The surface covered by the binder consisted of two helical stretches and the loops flanking the first of them, where small and branched hydrophobic side chains lay among charged residues and accessible backbone. It belonged to a DNA-binding protein from Alphaproteobacteria, a putative transcriptional regulator, and the binder was a nanobody of 112 residues. Structures and outcomes alike were computed, not measured, each effect coming from a comparison of modelled interfaces.

Target sequence: MTDFGQRLIQAAQEAVAIARGEAEAGSYVLHRPLVIDMRAIREALGLTQDAFAARYRVPLETVRNLEQGRAQPDPAMQAYLTVISREPEIVRRVLETA

Starting nanobody: EVQLVESGGGLVQAGGSLRLSCVASGITISGLRLAWYRQPPGNERDWVATIYGTETQYADSVKGRFTVSRDNAKNTLYLQMNSLEPEDTATYYCWDMRNNIWGQGTLVTVSS

The predicted pose of the binder on its target:
């Protein structure tokens, strides 16, 4: 296993710990933000909150709450946002044909 | 190691121009959705522009003044900033949306 492969595994483990709220503040240094920023994804796609909610089938209230910091994404939402961020056009097309 | 490194920031007078560069290493930028963000001093990070393929999008505040582009051969993303205003003062970051990788930022200061 390469040093690169070990760093990927460690980053994934740290992301899981942070998502569960298990990491201690100030005890880690991240090269990548562990939590995908929904607002960043939405804005980079050029979508309003309404359009993002409709396209990716997320309730509009959920979009608003997550972007305002009134809620935190649970692990399923975090995984979904990661998939959207990596493949926004594939997700869009799959959801249109379902 | 995958890195995005911004450069080209500096001090410029209002009405001036700057071109920012974001050089990628460890990944090929062709096919990526890449964006510029900026964070004004003491404020939240704001979206500026996105490029994906030949498609570009801009925040209303920069339309007509800023142009995002890329050079796949140099593995570099650009932001051409014209008609700069003091309100454009910020640290500018490039972002690879697919891999969720941010650069370290380059400071642009626009004096009146």
């Amino acid at each position: 296993m390469t040093d690169f492969g070990q760093r990927l595994i460690q980053a994934a483990q740290e992301a899981v710990a942070i998502a569960r709220g298990e990491a201690e503040a100030g005890s880690y240094v991240l090269h990548r933000p562990l939590v995908i920023d929904m607002r960043a994804i939405r804005e980079a796609l050029g979508l309003t909150q309404d359009a993002f909610a409709a396209r990716y089938r997320v309730p509009l209230e959920t979009v608003r709450n997550l972007e305002q910091g009134r809620a935190q994404p649970d692990p399923a939402m975090q995984a979904y946002l990661t998939v959207i961020s990596r493949e926004p056009e594939i997700v869009r097309r799959v959801l249109e044909t379902a | 190691e995958v890195q995005l490194v911004e450069s080209g920031g500096g001090l410029v007078q209002a009405g001036g121009s700057l071109r920012l560069s974001c050089v990628a290493s460890g990944i090929t930028i062709s096919g990526l959705r890449l964006a510029w963000y900026r964070q004004p001093p003491g404020n939240e990070r704001d979206w500026v522009a996105t490029i994906y393929g030949t498609e570009t999008q801009y925040a209303d505040s920069v339309k007509g003044r800023f142009t995002v582009s890329r050079d796949n051969a140099k593995n570099t993303l650009y932001l051409q900033m014209n008609s700069l205003e003091p309100e454009d003062t910020a640290t500018y970051y490039c972002w690879d949306m697919r891999n969720n990788i941010w650069g370290q930022g380059t400071l642009v200061t626009v004096s009146s």

Residues were numbered sequentially along each chain, not by an antibody scheme. At the start, the binder's Tyr37, Trp47, Trp95 and Trp102 together covered the target's Ala40, Ile41, Glu43 and Ala44, while its framework residues Glu44 and Arg45 formed salt bridges with target Arg39 and Asp37. Its third complementarity-determining region (CDR3) also reached the second helical stretch, around target Ser85.

The first round introduced G53R and Q57R into CDR2. Gly53 had no steady contact, whereas Gln57 hydrogen-bonded to the backbone of target Gly46. Predicted binding was improved, and both substitutions were kept. Arg53 found no lasting partner, but Arg57 bonded to the backbone of target Glu43 and Ala44. Arginine is well suited to donating hydrogen bonds to carbonyls near the end of a helix, which made Arg57 the likelier contributor, although it was not tested alone.

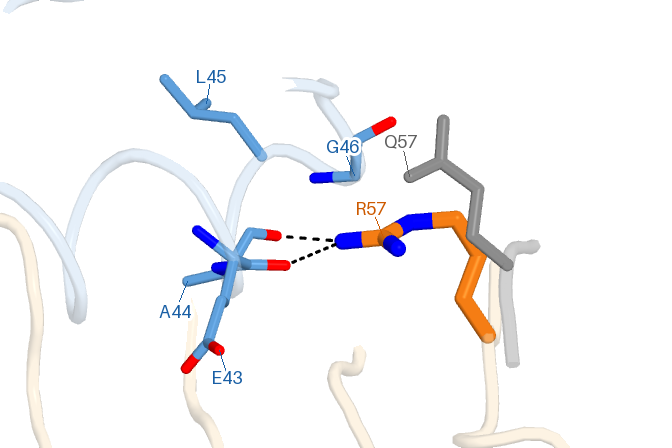
Q57R beside target Glu43, Ala44, Leu45 and Gly46, with the old side chain gray, the new one orange and the target residues blue. Each close-up shows one of several predicted models, with close polar atoms joined by dashes; only those that persist from model to model count as bonds in the text.

Round two combined R33T in CDR1 with I101R in CDR3. Arg33 had rested on target Leu45 and formed a salt bridge with Glu89, while Ile101 grazed target His31. The variant was a much poorer predicted binder. Thr33 only brushed target Pro88 and Arg101 made no steady contact, suggesting that threonine was too short to take over the role of Arg33.

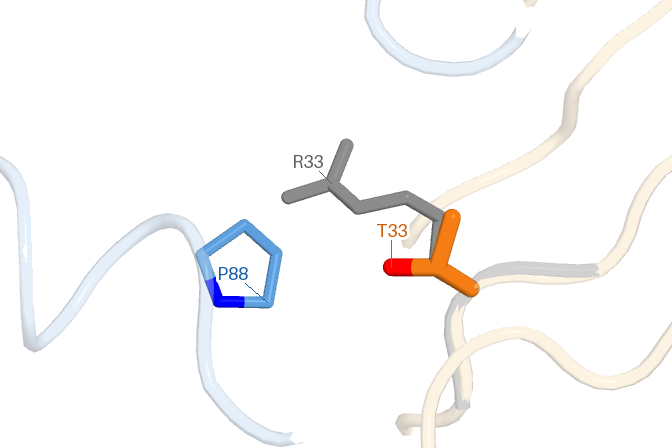
R33T near target Pro88, with the old binder laid onto the new pose.

In round three, T50I and R57S replaced CDR2 residues that hydrogen-bonded to the target backbone, Thr50 at Ala44 and Arg57 at Glu43 and Ala44. The pair was predicted to impair binding severely. No reliable pose emerged, so the explanation rested on chemistry: isoleucine lacks the hydroxyl of threonine, and serine probably could not reach as far as arginine.

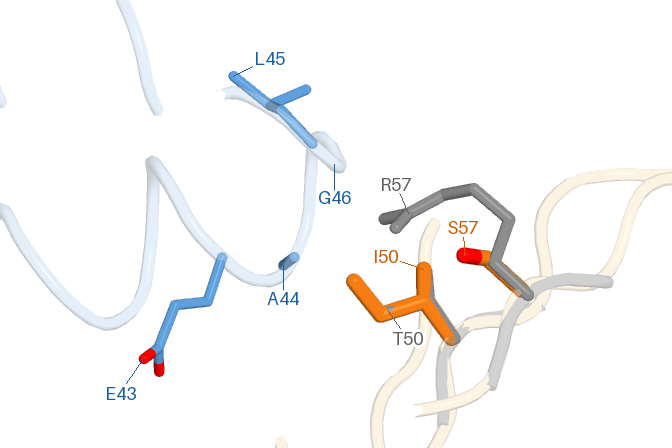
R57S and T50I beside target Glu43 to Gly46, with the variant laid onto the earlier design's pose.

Round four brought together R33I, M97L and R98K. Arg33 had contacted target Leu45 and Glu89; Met97 had lain against target Ile41, Leu45, Ser85 and Pro88; and Arg98 had engaged target Arg86 and Glu87. Predicted binding was greatly reduced, and the binder could not be placed with confidence. The changes at 97 and 98 preserved chemical class but altered shape, which may have compounded the loss of Arg33.

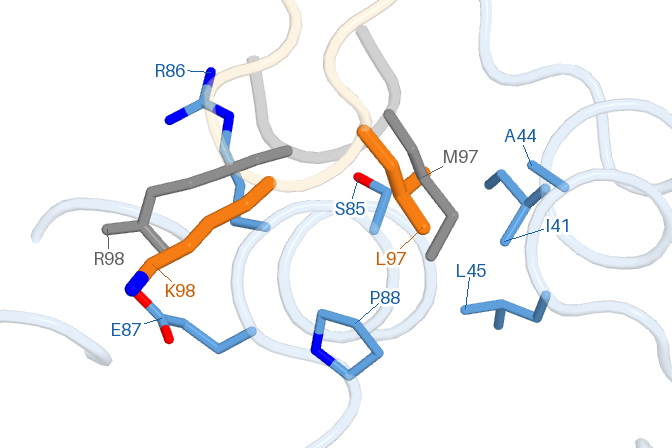
M97L and R98K with target Ile41, Leu45 and Ser85 to Pro88.

The fifth round made N99T and I101S in CDR3, where Asn99 hydrogen-bonded to target Arg86 and Ile101 skimmed target His31. This gave a far poorer predicted binder. Thr99 had no steady contact, Ser101 scarcely reached target Arg32, and the binder's Thr50 lost its bond to target Ala44. That distant loss suggested that the loop influenced how the rest of the binder sat.

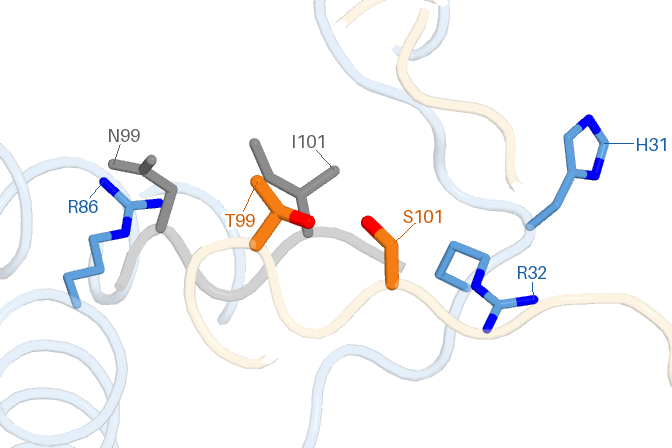
N99T and I101S with target His31, Arg32 and Arg86.

Round six comprised Y52F, R98Y and N100H. Tyr52 had no stable contact, Asn100 lay against target Ile36, and Arg98 paired with target Glu87 while pressing on the like-charged Arg86. The set was predicted to improve binding and became the best design so far. Tyr98 lay against target Arg86 with a backbone hydrogen bond, and His100 touched target Ile36 and Ile41 and bonded to Ser85. Phe52 remained without a partner, and the binder's Met97 left target Pro88. Relief of charge repulsion and the fuller fit of histidine were both plausible causes, but could not be separated.

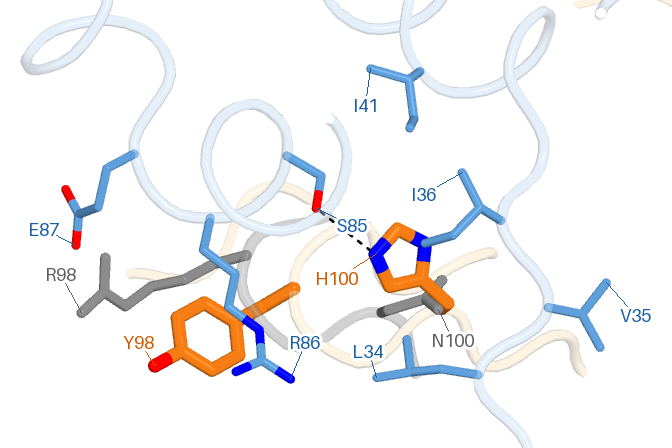
N100H and R98Y among target Ile36, Ile41, Ser85, Arg86 and Glu87.

In round seven, T50D, M97L and Y98Q altered the residues that respectively met target Ala44, the patch formed by Ile41, Leu45 and Ser85, and Arg86. Predicted binding was sharply reduced, with no dependable pose. Aspartate may have been repelled by the backbone oxygen to which threonine could donate a hydrogen bond, although the other substitutions could have mattered as much.

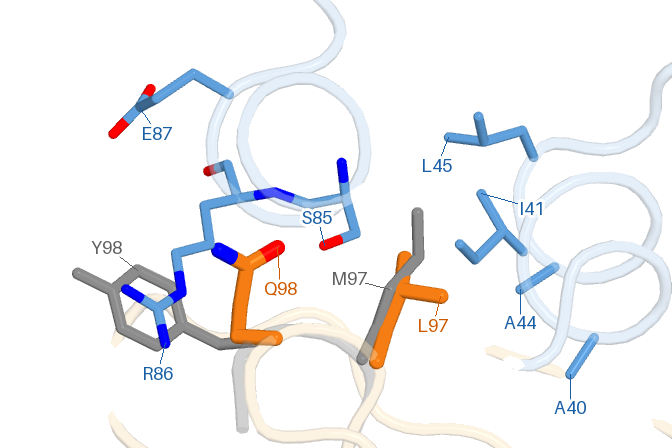
M97L and Y98Q near target Ile41, Leu45, Ser85 and Arg86, with the variant laid onto the earlier design's pose.

Round eight introduced L32N in CDR1 and I101L in CDR3, at positions then lacking steady contact with the target. The variant was a better predicted binder, and both substitutions were carried forward. Neither new residue engaged the target, though the binder's Arg57 regained its bond to the backbone of target Glu43. Local contacts did not explain the gain, which may have arisen through loop conformation.

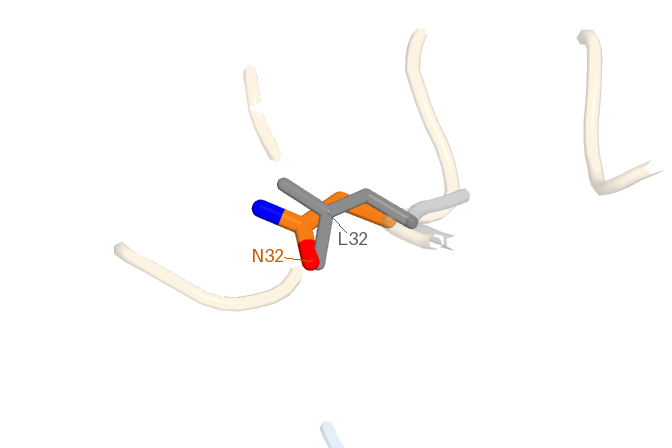
L32N, with no target residue close enough to be drawn.

The ninth round paired M97F with N99G. Met97 had nestled against target Ile41, Leu45 and Ser85, while Asn99 now just reached target Leu34. The substitutions were predicted to impair binding strongly. Phe97 retained target Leu45 and Ser85 but exchanged Ile41 for Ala44. The binder also lost the salt bridge from Arg45 to target Asp37 and the bond from Arg57 to target Glu43. A rigid ring may have fitted less well than methionine, and glycine may have loosened the loop.

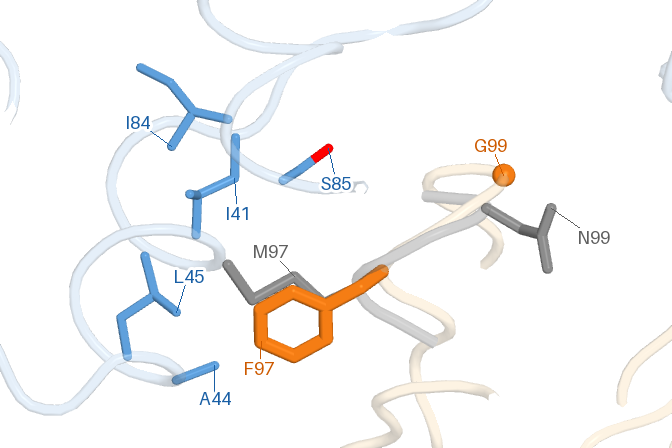
M97F and N99G with target Ile41, Ala44, Leu45 and Ser85.

Round ten tested Y98T and H100L. Tyr98 had lain along target Arg86, and His100 had touched target Leu34, Ile36 and Ile41 while bonding to Ser85. Predicted binding was much reduced. Thr98 still met target Arg86 but without the backbone bond, and Leu100 contacted target Ile41, Thr82 and Ser85 with no hydrogen bond. Hydrophobic contact apparently did not make up for the polar interactions surrendered.

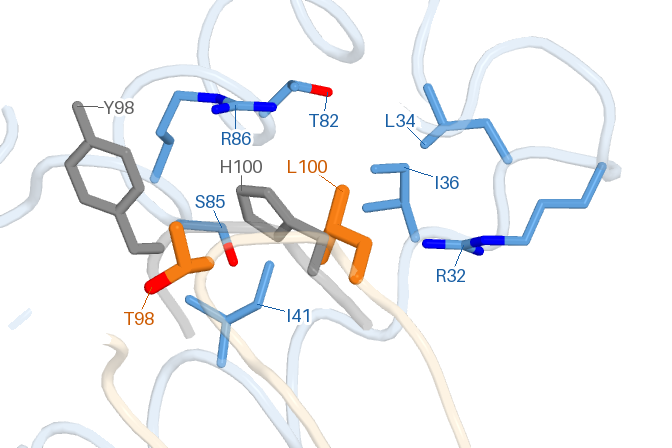
H100L and Y98T among target Leu34, Ile36, Ile41, Thr82, Ser85 and Arg86.

In round eleven, T50I, M97E and Y98N replaced the threonine bonded to target Ala44, the methionine on target Ile41 and Leu45, and the tyrosine on target Arg86. The result was a far poorer predicted binder whose position was uncertain. Placing a carboxylate against hydrophobic side chains was one likely cost, and removing the threonine hydroxyl another.

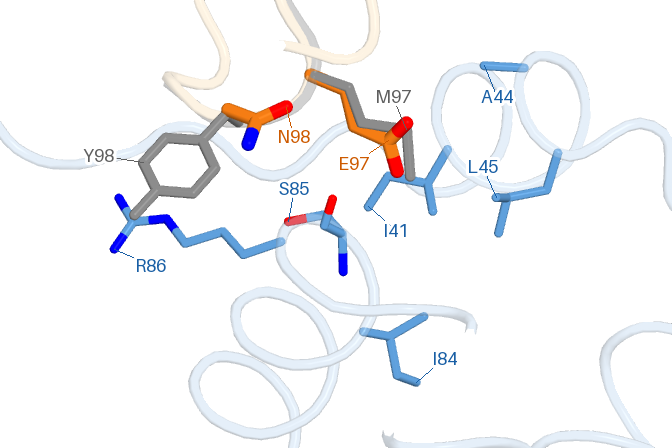
M97E and Y98N near target Ile41, Leu45, Ser85 and Arg86, with the variant laid onto the earlier design's pose.

Round twelve applied R33E, T50E and Y98V to residues resting on target Leu45, Ala44 and Arg86, respectively. These were predicted to impair binding greatly, and no trustworthy pose was obtained. The added negative charge may have been unwelcome on a target surface bordered by Glu43, Glu87 and Glu89.

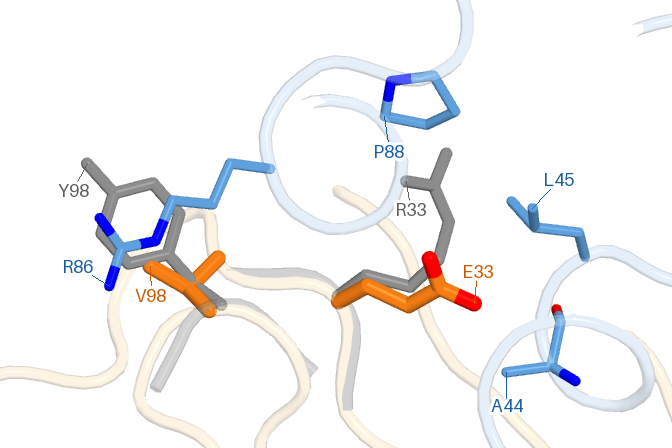
R33E and Y98V near target Ala44, Leu45, Arg86 and Pro88, with the variant laid onto the earlier design's pose.

The thirteenth round joined Y98T to N99S, changing the tyrosine against target Arg86 and the asparagine that grazed target Leu34. Predicted binding was heavily reduced, and the pose shifted. Thr98 touched target Arg86 without the backbone bond, and Ser99 brushed target Arg32. Although binder Asp46 gained a salt bridge with target Arg39, Arg33 slid from target Leu45 to Pro88 and His100 lost its bond to target Ser85. The smaller residues possibly held CDR3 less firmly in place.

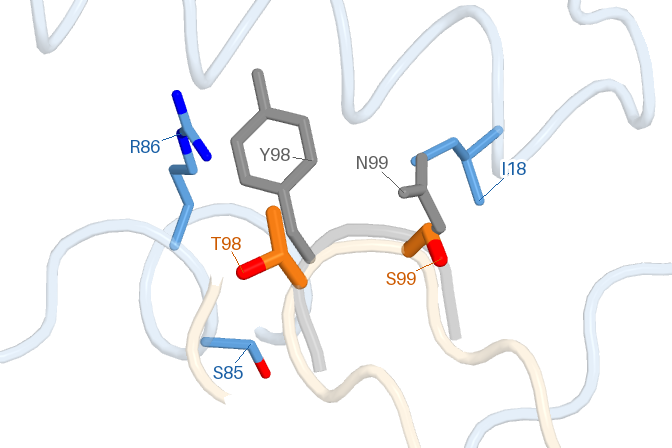
Y98T and N99S near target Ile18, Ser85 and Arg86, with the old binder laid onto the new pose.

Round fourteen made R57L and H100N. Arg57 had bonded to the backbone of target Glu43 and Ala44, and His100 had spanned target Leu34, Ile36, Ile41 and Ser85. The variant was a poorer predicted binder. In a shifted pose, Leu57 only skimmed target Ala44 to Gly46, and Asn100 kept just target Ile36. The leucine side chain cannot donate hydrogen bonds, and asparagine seemed too small to fill the space left by histidine.

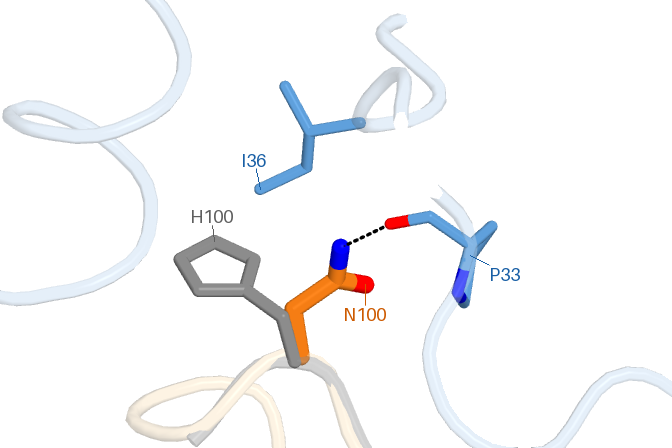
H100N near target Pro33 and Ile36, with the old binder laid onto the new pose.

In round fifteen, R57K and Y98F replaced the arginine at target Glu43 and Ala44 and the tyrosine at target Arg86. Predicted binding was reduced. The pose moved, with Lys57 bonding to the backbone of target Leu45, and Phe98 leaning on target Arg20 and Tyr28 while keeping the backbone bond to Arg86. Preserving charge and aromaticity thus appeared insufficient, perhaps because the guanidinium group or the tyrosine hydroxyl helped to set the geometry.

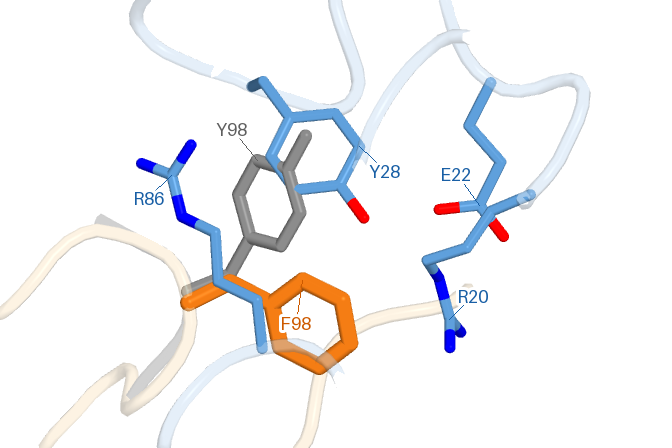
Y98F near target Arg20, Glu22, Tyr28 and Arg86, with the old binder laid onto the new pose.

Round sixteen combined M97E, Y98E and H100F. Met97 and His100 had shared target Ile41 and Ser85, with Tyr98 beside target Arg86. The set was predicted to impair binding severely. Phe100 made broad contact, adding target Thr82 but losing the bond to Ser85, and Glu98 maintained the contacts of tyrosine. Glu97 no longer reached target Leu45, while binder Trp95 and Arg45 lost target Ile41 and Asp37, respectively. A charge in the hydrophobic patch probably outweighed any extra packing.

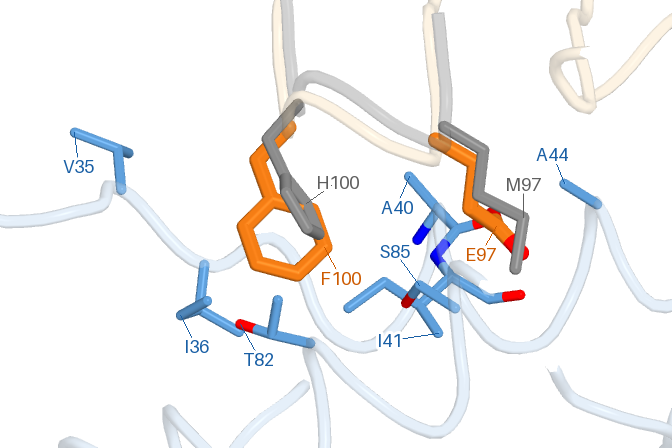
H100F and M97E among target Ile36, Ala40, Ile41, Thr82 and Ser85.

The seventeenth round coupled M97V with H100F, replacing the methionine on target Ile41, Leu45 and Ser85 and the histidine bonded to that serine. This produced a much poorer predicted binder with a shifted pose. Val97 merely brushed target Ala44 and Ser85, Phe100 again packed widely without a hydrogen bond, and binder Arg45 parted from target Asp37. Valine was probably too short to fill the patch.

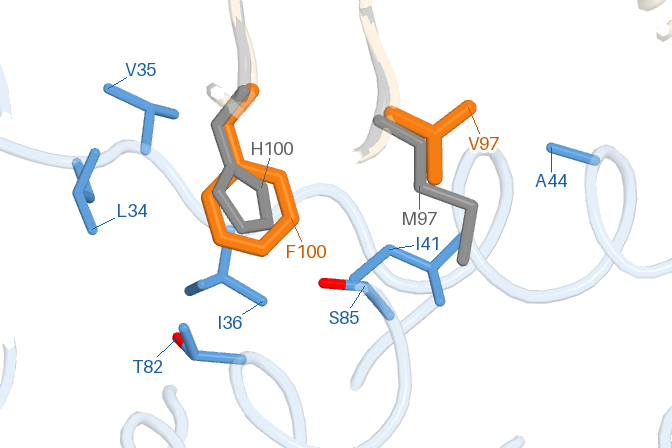
H100F and M97V near target Ile36, Ile41, Ala44 and Ser85, with the old binder laid onto the new pose.

Round eighteen introduced R57M and Y98D, where arginine had held the backbone of target Glu43 and Ala44 and tyrosine had covered target Arg86. Predicted binding was greatly reduced. Met57 lay against target Leu45 and Gly46 without hydrogen bonding, while Asp98 kept only the backbone bond to target Arg86. No salt bridge formed, suggesting that an opposite charge was no simple replacement for packing against this arginine.

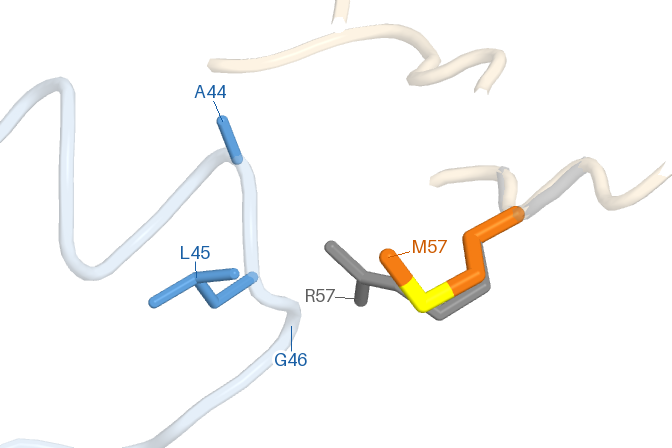
R57M near target Ala44, Leu45 and Gly46, with the old binder laid onto the new pose.

In round nineteen, R33D, T50I and N99L changed residues that respectively rested on target Leu45, bonded to Ala44 and grazed Leu34. They were predicted to impair binding strongly, and the binder adopted a different pose. Asp33 and Leu99 scarcely reached target Arg86 and Leu34, while Ile50 contacted target Ala40 and Ala44 without a hydrogen bond. Charge reversal and loss of the hydroxyl may together have unseated the binder.

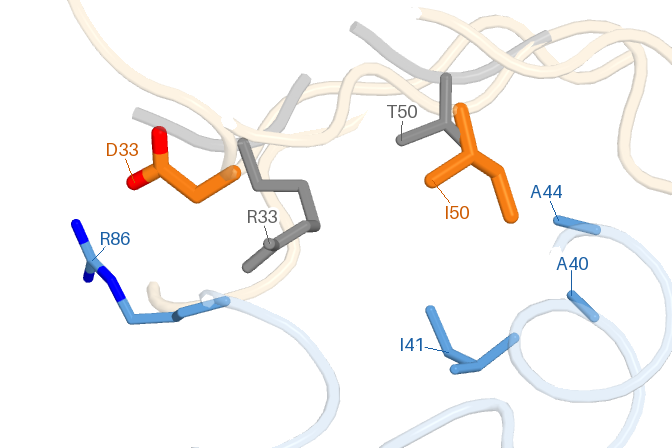
T50I and R33D near target Ala40, Ile41, Ala44 and Arg86, with the old binder laid onto the new pose.

The best design overall came from round eight and carried L32N, Y52F, G53R, Q57R, R98Y, N100H and I101L. It was a far better predicted binder than the starting nanobody, with a confidently modelled interface.

Final nanobody: EVQLVESGGGLVQAGGSLRLSCVASGITISGNRLAWYRQPPGNERDWVATIFRTETRYADSVKGRFTVSRDNAKNTLYLQMNSLEPEDTATYYCWDMYNHLWGQGTLVTVSS

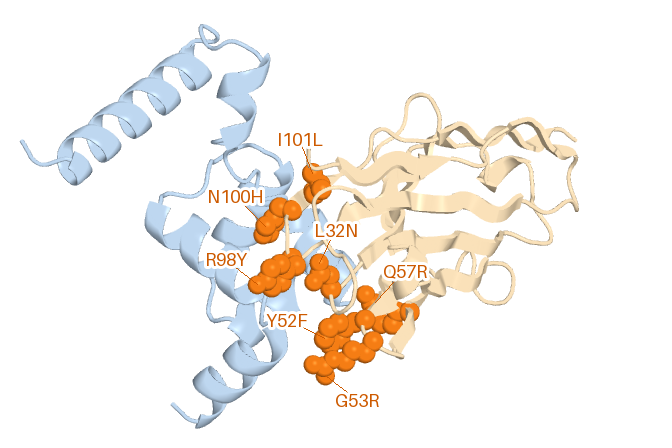
The whole final complex, with the target pale blue, the binder pale orange and the side chains that differ from the start as orange spheres.

Because every round changed several residues, the preferences of individual positions remained inferences. The predictions favored a binder that retained its aromatic cover over target Ala40 to Ala44 and its framework salt bridges to target Asp37 and Arg39, although the residues responsible were never varied. At the end of that helix they favored hydrogen-bond donors for the target backbone, namely threonine at binder position 50 and arginine at 57, together with arginine at 33 lying on target Leu45. In CDR3 they favored a flexible, unbranched methionine at 97 for target Ile41 and Leu45, tyrosine at 98 against target Arg86, and histidine at 100, whose ring could both meet hydrophobic residues and bond to target Ser85.

The predictions disfavored variants with acidic residues at binder positions 33, 50, 97 or 98, with branched or aromatic replacements for Met97, or with hydrophobic side chains in place of the hydrogen-bonding ones at 50, 57 and 100. Every variant that replaced the binder's Asn99 was also a much poorer predicted binder, so light contact with this target was no assurance that a residue could be changed freely.